User: A valine on a helix sits amid the binding site of this SnoaL-like domain-containing protein, facing a minibinder's four strands.

Target: MDDIEAIKQLKARYCRLLDTKDWAGYRQVLTDDVVMDTTDSGGDVIAGGDPFLDFLQVALAGTVTVHQCHTPEITVTSPSSADGIWAMEDRVRFPDGSDLNGFGHYHETYEKSDGAWRIKSSRLTRLRMDFSKPESG

Starting binder: RDRVLELYKDEVERADHVFEYESDDKVVIGMHFYDDDTGDYYILIYVVDLDANLINSYSMVLRR

The two are predicted to dock like this:
Amino acid sequence: MDDIEAIKQLKARYCRLLDTKDWAGYRQVLTDDVVMDTTDSGGDVIAGGDPFLDFLQVALAGTVTVHQCHTPEITVTSPSSADGIWAMEDRVRFPDGSDLNGFGHYHETYEKSDGAWRIKSSRLTRLRMDFSKPESG
Amino acid sequence: RDRVLELYKDEVERADHVFEYESDDKVVIGMHFYDDDTGDYYILIYVVDLDANLINSYSMVLRR
């Protein structure tokens, strides 16, 4: 499989496994030493695949999420490394009925090991975040 | 685990929703807060490593 196509399919699995909360599968799209920068979404920089899943499992508990990524710009920089920028939109419905609709870009690096590409780092930059409160409590 | 919840009981009591899980070596507590005055949504997470006596914390704030 062409490396660019494999990275596109990697990001497709990222979105699907996250949104279906398949945490065992989702963990496999990340390197063990991944760095996830959530600061433009109001969060922290989290280093490590296991710490990041600890965060996600309770941060997204009780939510319904939809992540969709589009129009990637992917550059293979060595036999085992690549960069990518993705346009993206997400929706998150929180347990209290609050709703987030966000737009931005993933800025990512990828690493190939044992014939498989994984996300090595990711930063989501936000162009727009529409956050609505539940109607009257 | 009970000690961790007691340590953070003021935050747990104020949270609108509390989510947690435990593994052999850690307790993870996620607290979701909804501020009616500002409309902000806060998430506060503690990861307590039971073997190393280590606590990591993360937060996320959604404003508007």

How should I read the trials?

Expert: Every structure and binding effect here is computed, not measured. Each trial mutates the current lead, the best binder so far, and is compared with it.

User: Should V27I with I45V be considered a gain-of-binding variant?

Expert: Yes, it gains predicted binding and becomes the current lead. Binder Val45, on strand 3, keeps isoleucine's contacts with target Phe55 and Val58 using less bulk. Position 27 has no lasting target contact either way, so the contacts leave the gain unexplained.

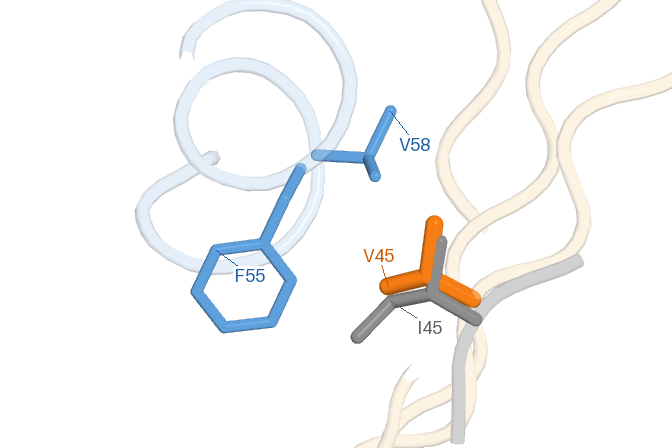
I45V beside target Phe55 and Val58, with the old side chain gray, the new orange and the target blue. Only one of the repeated predictions is pictured each time, with dashes for its possible hydrogen bonds; the description keeps to bonds found in a majority of the models.

User: Rate G30S with R63N as positive, negative or null for affinity.

Expert: Strongly negative, as predicted, with no reliable bound arrangement. Binder Gly30, on strand 2, grazes target Val58, and binder loop residue Arg63 grazes target Phe131. Serine may crowd the helix, but either mutation could be responsible.

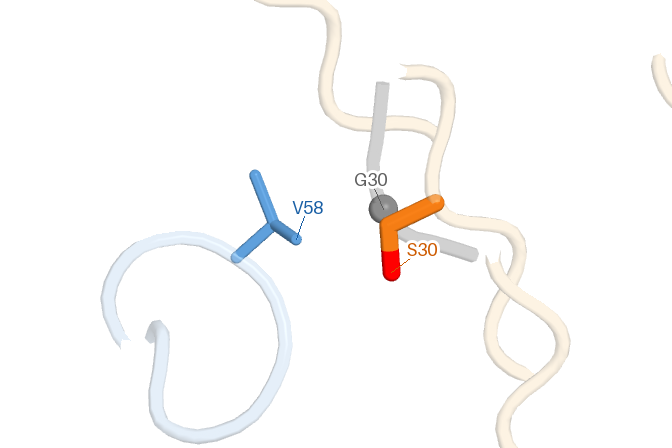
G30S beside target Val58.

User: Predict the consequence of V28S with L62I for target engagement.

Expert: Stronger engagement is expected, and both carry forward. On strand 4, binder Ile62 keeps target Phe94 and Phe131 and adds Leu100, perhaps fitting that hydrophobic patch better. Binder Ser28 still meets target Val58, but it and binder Tyr21 lose target Asp54.

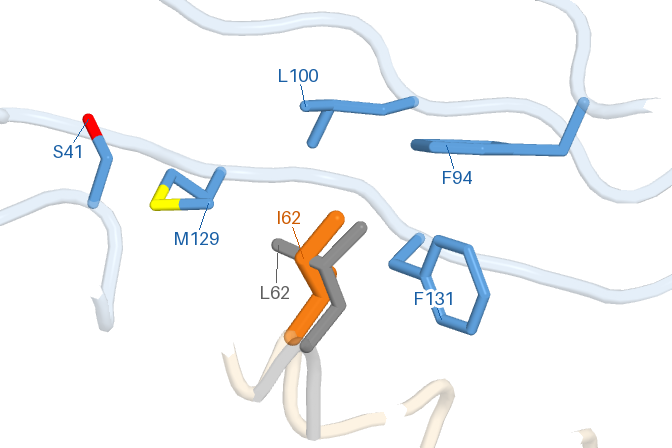
L62I among target Phe94, Leu100, Met129 and Phe131.

User: Is the G30I, V47R variant a weaker or stronger partner?

Expert: Much weaker, it appears from the prediction, which finds no dependable placement. Isoleucine adds bulk beside target Val58, while arginine replaces a compact valine against target Asp54. Crowding could outweigh any charge attraction.

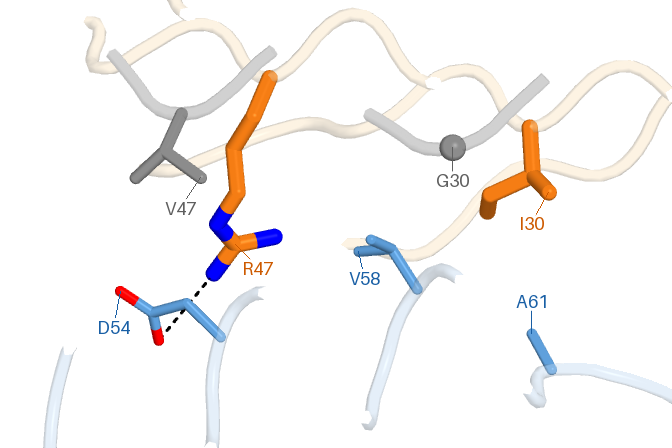
V47R and G30I near target Asp54, Val58 and Ala61.

User: Should F19L with K26Y go into affinity maturation?

Expert: No; the pair severely undermines predicted binding and leaves the pose uncertain. In the current lead, binder Phe19, on strand 1, rests on target Ala61, Gly62 and Pro95, and binder Lys26 forms a salt bridge with target Asp54. Leucine lacks the ring, and tyrosine the charge.

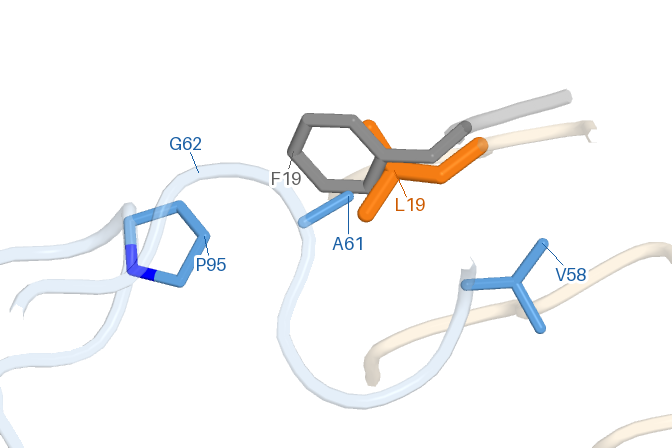
F19L near target Ala61, Gly62 and Pro95.

User: Is F19L with E20F likely to hurt the interaction?

Expert: Yes, it is predicted to hurt badly. Binder Leu19 keeps target Ala61 but loses Gly62 and Pro95, while binder position 20 only skims target Val58 either way. A flat ring may be needed to span those loops.

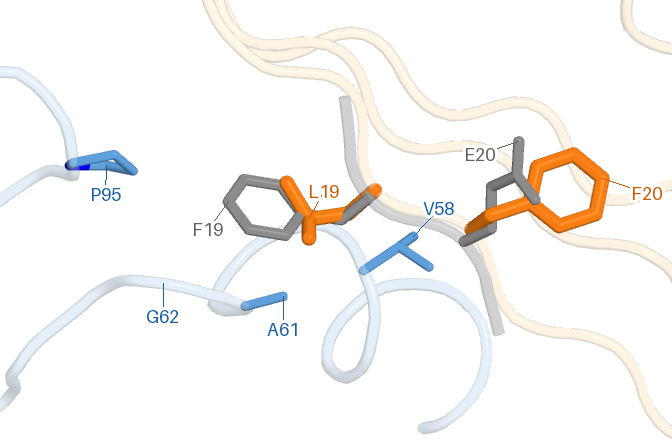
F19L and E20F near target Val58, Ala61, Gly62 and Pro95.

User: Does Y21F with V61M count as a gain of binding?

Expert: No, it loses much of its predicted binding. Binder Phe21 still touches target Gln57 but lacks the hydroxyl that hydrogen-bonds to it. Binder Met61 preserves the backbone bond to target Gly42. The missing hydroxyl is a plausible cause, though not isolated.

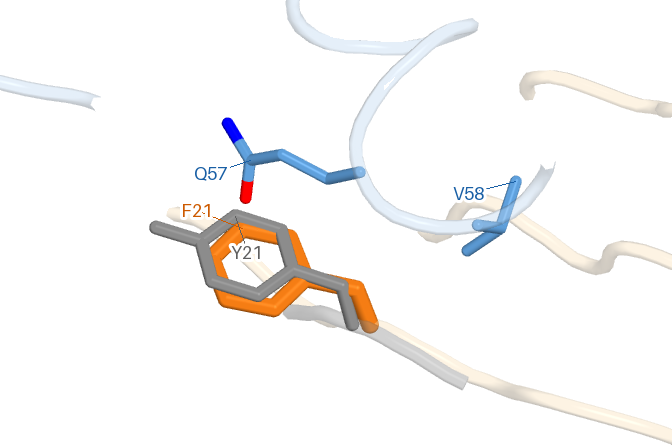
Y21F beside target Gln57 and Val58.

User: How does E20L with S28H rate for affinity?

Expert: Negative, by the prediction. Binder His28 keeps target Val58 and adds a hydrogen bond to Asp54, but binder Val47 loses that aspartate and binder Leu20 makes no lasting contact. A new hydrogen bond need not improve a design.

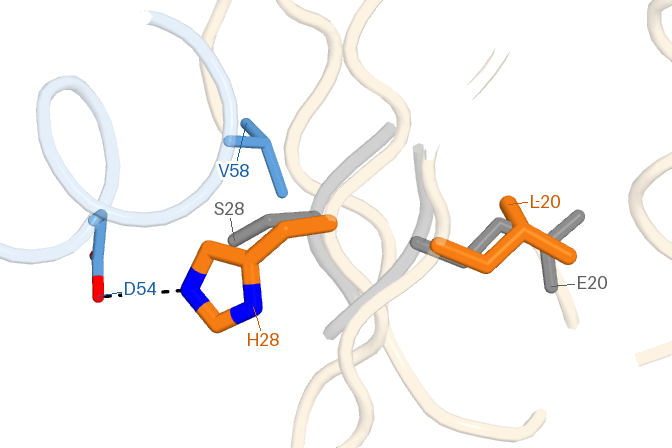
S28H and E20L near target Asp54 and Val58.

User: What does F19Y with Y58R do to engagement?

Expert: Far weaker engagement is expected. Both positions keep their partners, so the contacts explain little. Binder Arg58 brings a charge against hydrophobic target Ile46 and Phe55, and binder Tyr19 adds a hydroxyl near target Pro95; burying either could be costly.

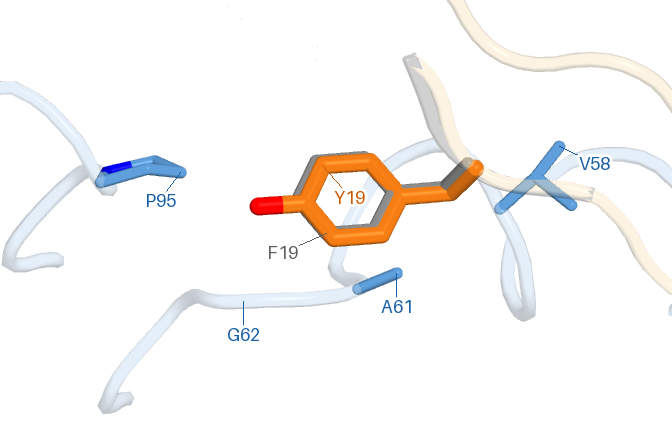
F19Y near target Ala61, Gly62 and Pro95.

User: Does I29W with I43L make a weaker or stronger partner?

Expert: A far weaker one, as modelled. Binder Leu43, on strand 3, keeps target Ala59 and adds Phe55, but binder His32 loses its hydrogen bond to target Ala59's backbone. Binder position 29 hardly reaches the target either way, so tryptophan might instead disturb the binder's own packing.

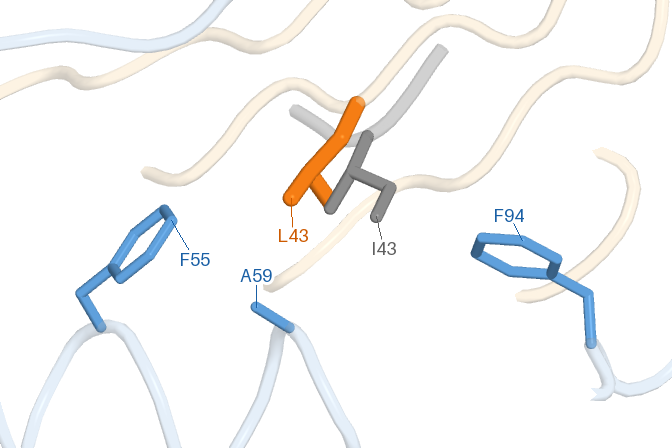
I43L near target Phe55, Ala59 and Phe94.

User: Does S28V with L50K belong in affinity maturation?

Expert: Yes; it boosts predicted binding and becomes the current lead. Restored binder Val28 meets target Asp54 as well as Val58, while binder Phe19 regains target Val58 and binder Met60 reaches target Phe55. Valine suits strands and may seat the sheet better. Binder loop position 50 stays off the interface, though lysine could contribute indirectly.

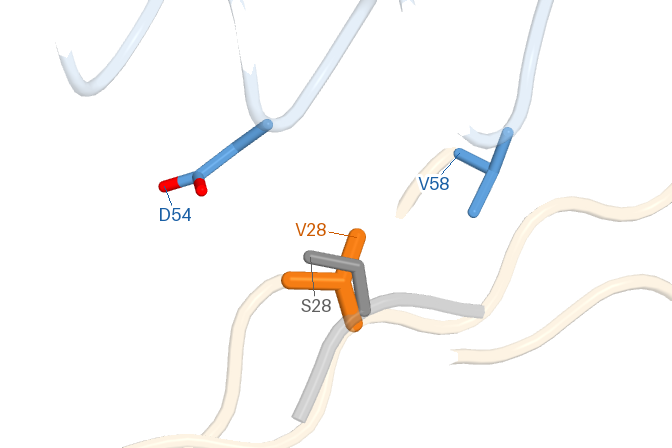
S28V beside target Asp54 and Val58.

User: Would F19Y with S59T hurt the interaction?

Expert: Yes, it is expected to. Binder Tyr19 holds target Val58 and Ala61 but gives up Gly62 and Pro95. Binder Thr59 retains the backbone hydrogen bond to target Asp44, making tyrosine the likelier cause.

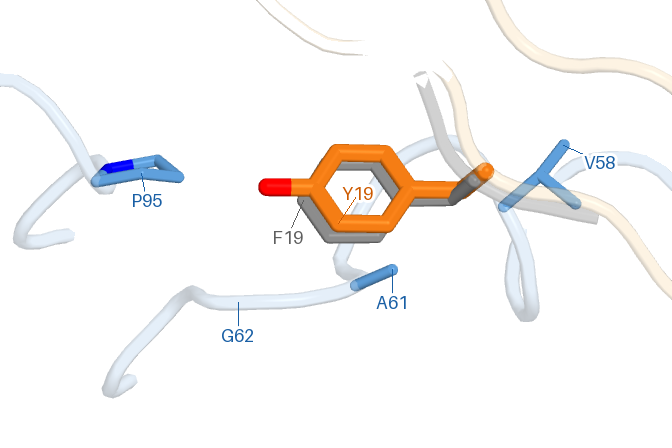
F19Y beside target Val58, Ala61, Gly62 and Pro95.

User: Is V28S with G30P a gain-of-binding variant?

Expert: No, predicted binding falls sharply, and no trustworthy pose emerges. Both positions face target Val58 in the current lead. Serine at 28 is tolerated in an earlier lead, which points toward proline, whose missing backbone NH can disrupt a sheet.

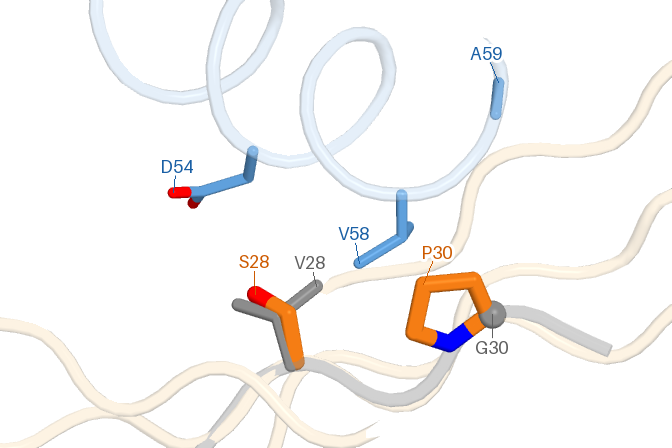
V28S and G30P, overlaid on the earlier design's pose, near target Asp54, Val58 and Ala59.

User: Rate F19Y with I62L for affinity.

Expert: Strongly negative in the prediction, with the binder's placement unresolved. The pair alters both the ring against target Pro95 and the side chain against target Phe94 and Phe131. Two subtle mismatches may add up.

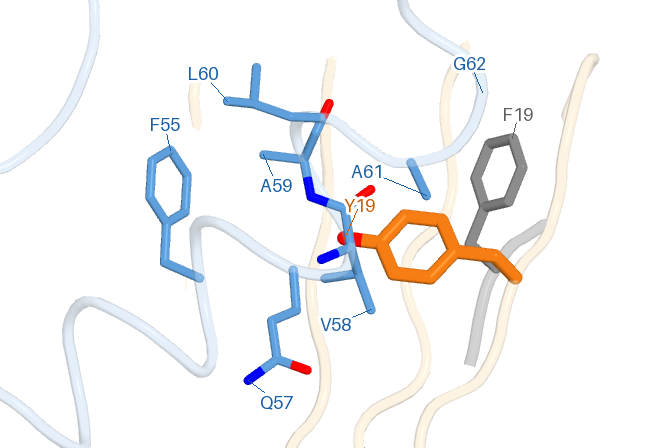
F19Y, overlaid on the earlier design's pose, near target Val58, Ala61 and Gly62.

User: Predict how S57N with M60I affects engagement.

Expert: Essentially no change is expected, so the current lead stays. Binder Ile60 keeps target Gly42, Gly43 and Phe55 and adds Ser41, while binder position 57 loses only a glancing contact with target Asp44. These strand 4 positions seem to allow some variation.

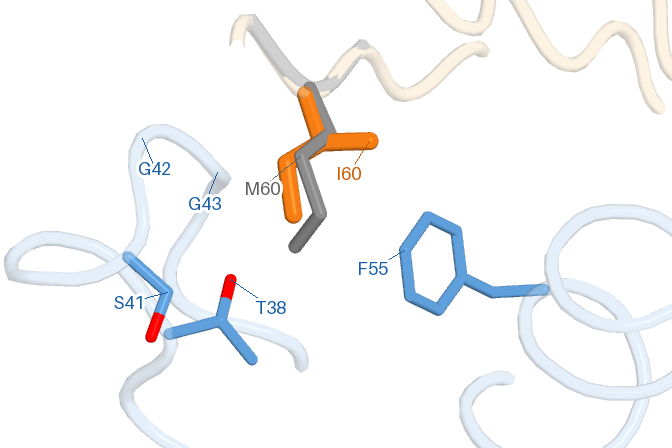
M60I near target Ser41, Gly42, Gly43 and Phe55.

User: Is the F19R, I43F variant weaker or stronger?

Expert: Much weaker, as computed. Binder Arg19 loses target Gly62 and Pro95. Binder Phe43 reaches beyond target Ala59 to Phe55 and Val58, but binder His32 again loses its bond to that alanine. The added bulk may displace neighbors.

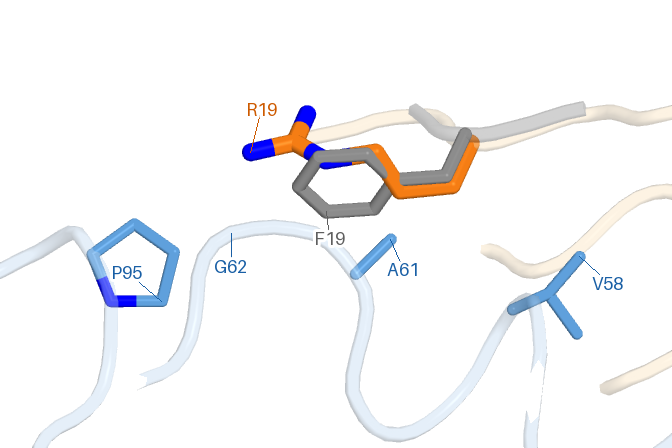
F19R near target Val58, Ala61, Gly62 and Pro95.

User: Which design is best overall?

Expert: The one carrying V27I, I45V, L50K and L62I, predicted to be far better than the start, with a confidently modelled interface.

Its sequence: RDRVLELYKDEVERADHVFEYESDDKIVIGMHFYDDDTGDYYILVYVVDKDANLINSYSMVIRR

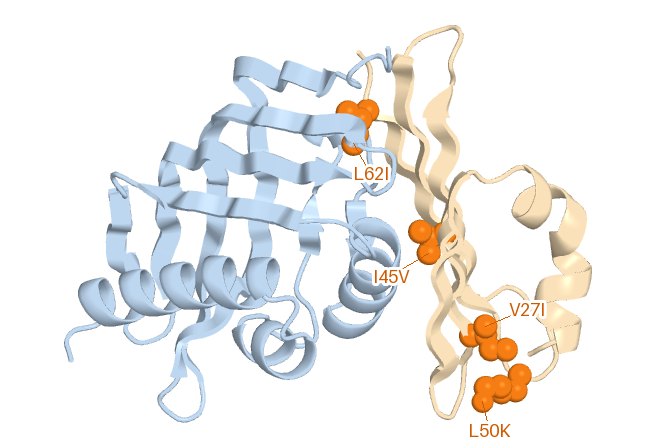
The final complex, target pale blue and binder pale orange, with side chains that differ from the start as orange spheres.

User: What does this target want from a binder?

Expert: The predictions favor a sheet with compact side chains against the target's Phe55 to Ala59 stretch: binder Val28, Gly30, Ile43 and Val45. Around these, they favor binder Phe19 across target Gly62 and Pro95, binder Tyr58 on target Ile46 and Phe55, and binder Tyr41 and Ile62 on target Phe94 and Phe131.

The modelled polar anchors are binder Tyr21 and Lys26 at target Asp54, binder His32 on the helix backbone, and strand 4's backbone at target Gly42 and Asp44.

Because the mutations come in pairs, individual causes remain inferences. Still, the predictions consistently disfavor replacing binder Phe19 or Gly30, and they caution against reshaping its Ile43, removing its Tyr21 hydroxyl or Lys26 charge, or putting a charge in place of its Tyr58.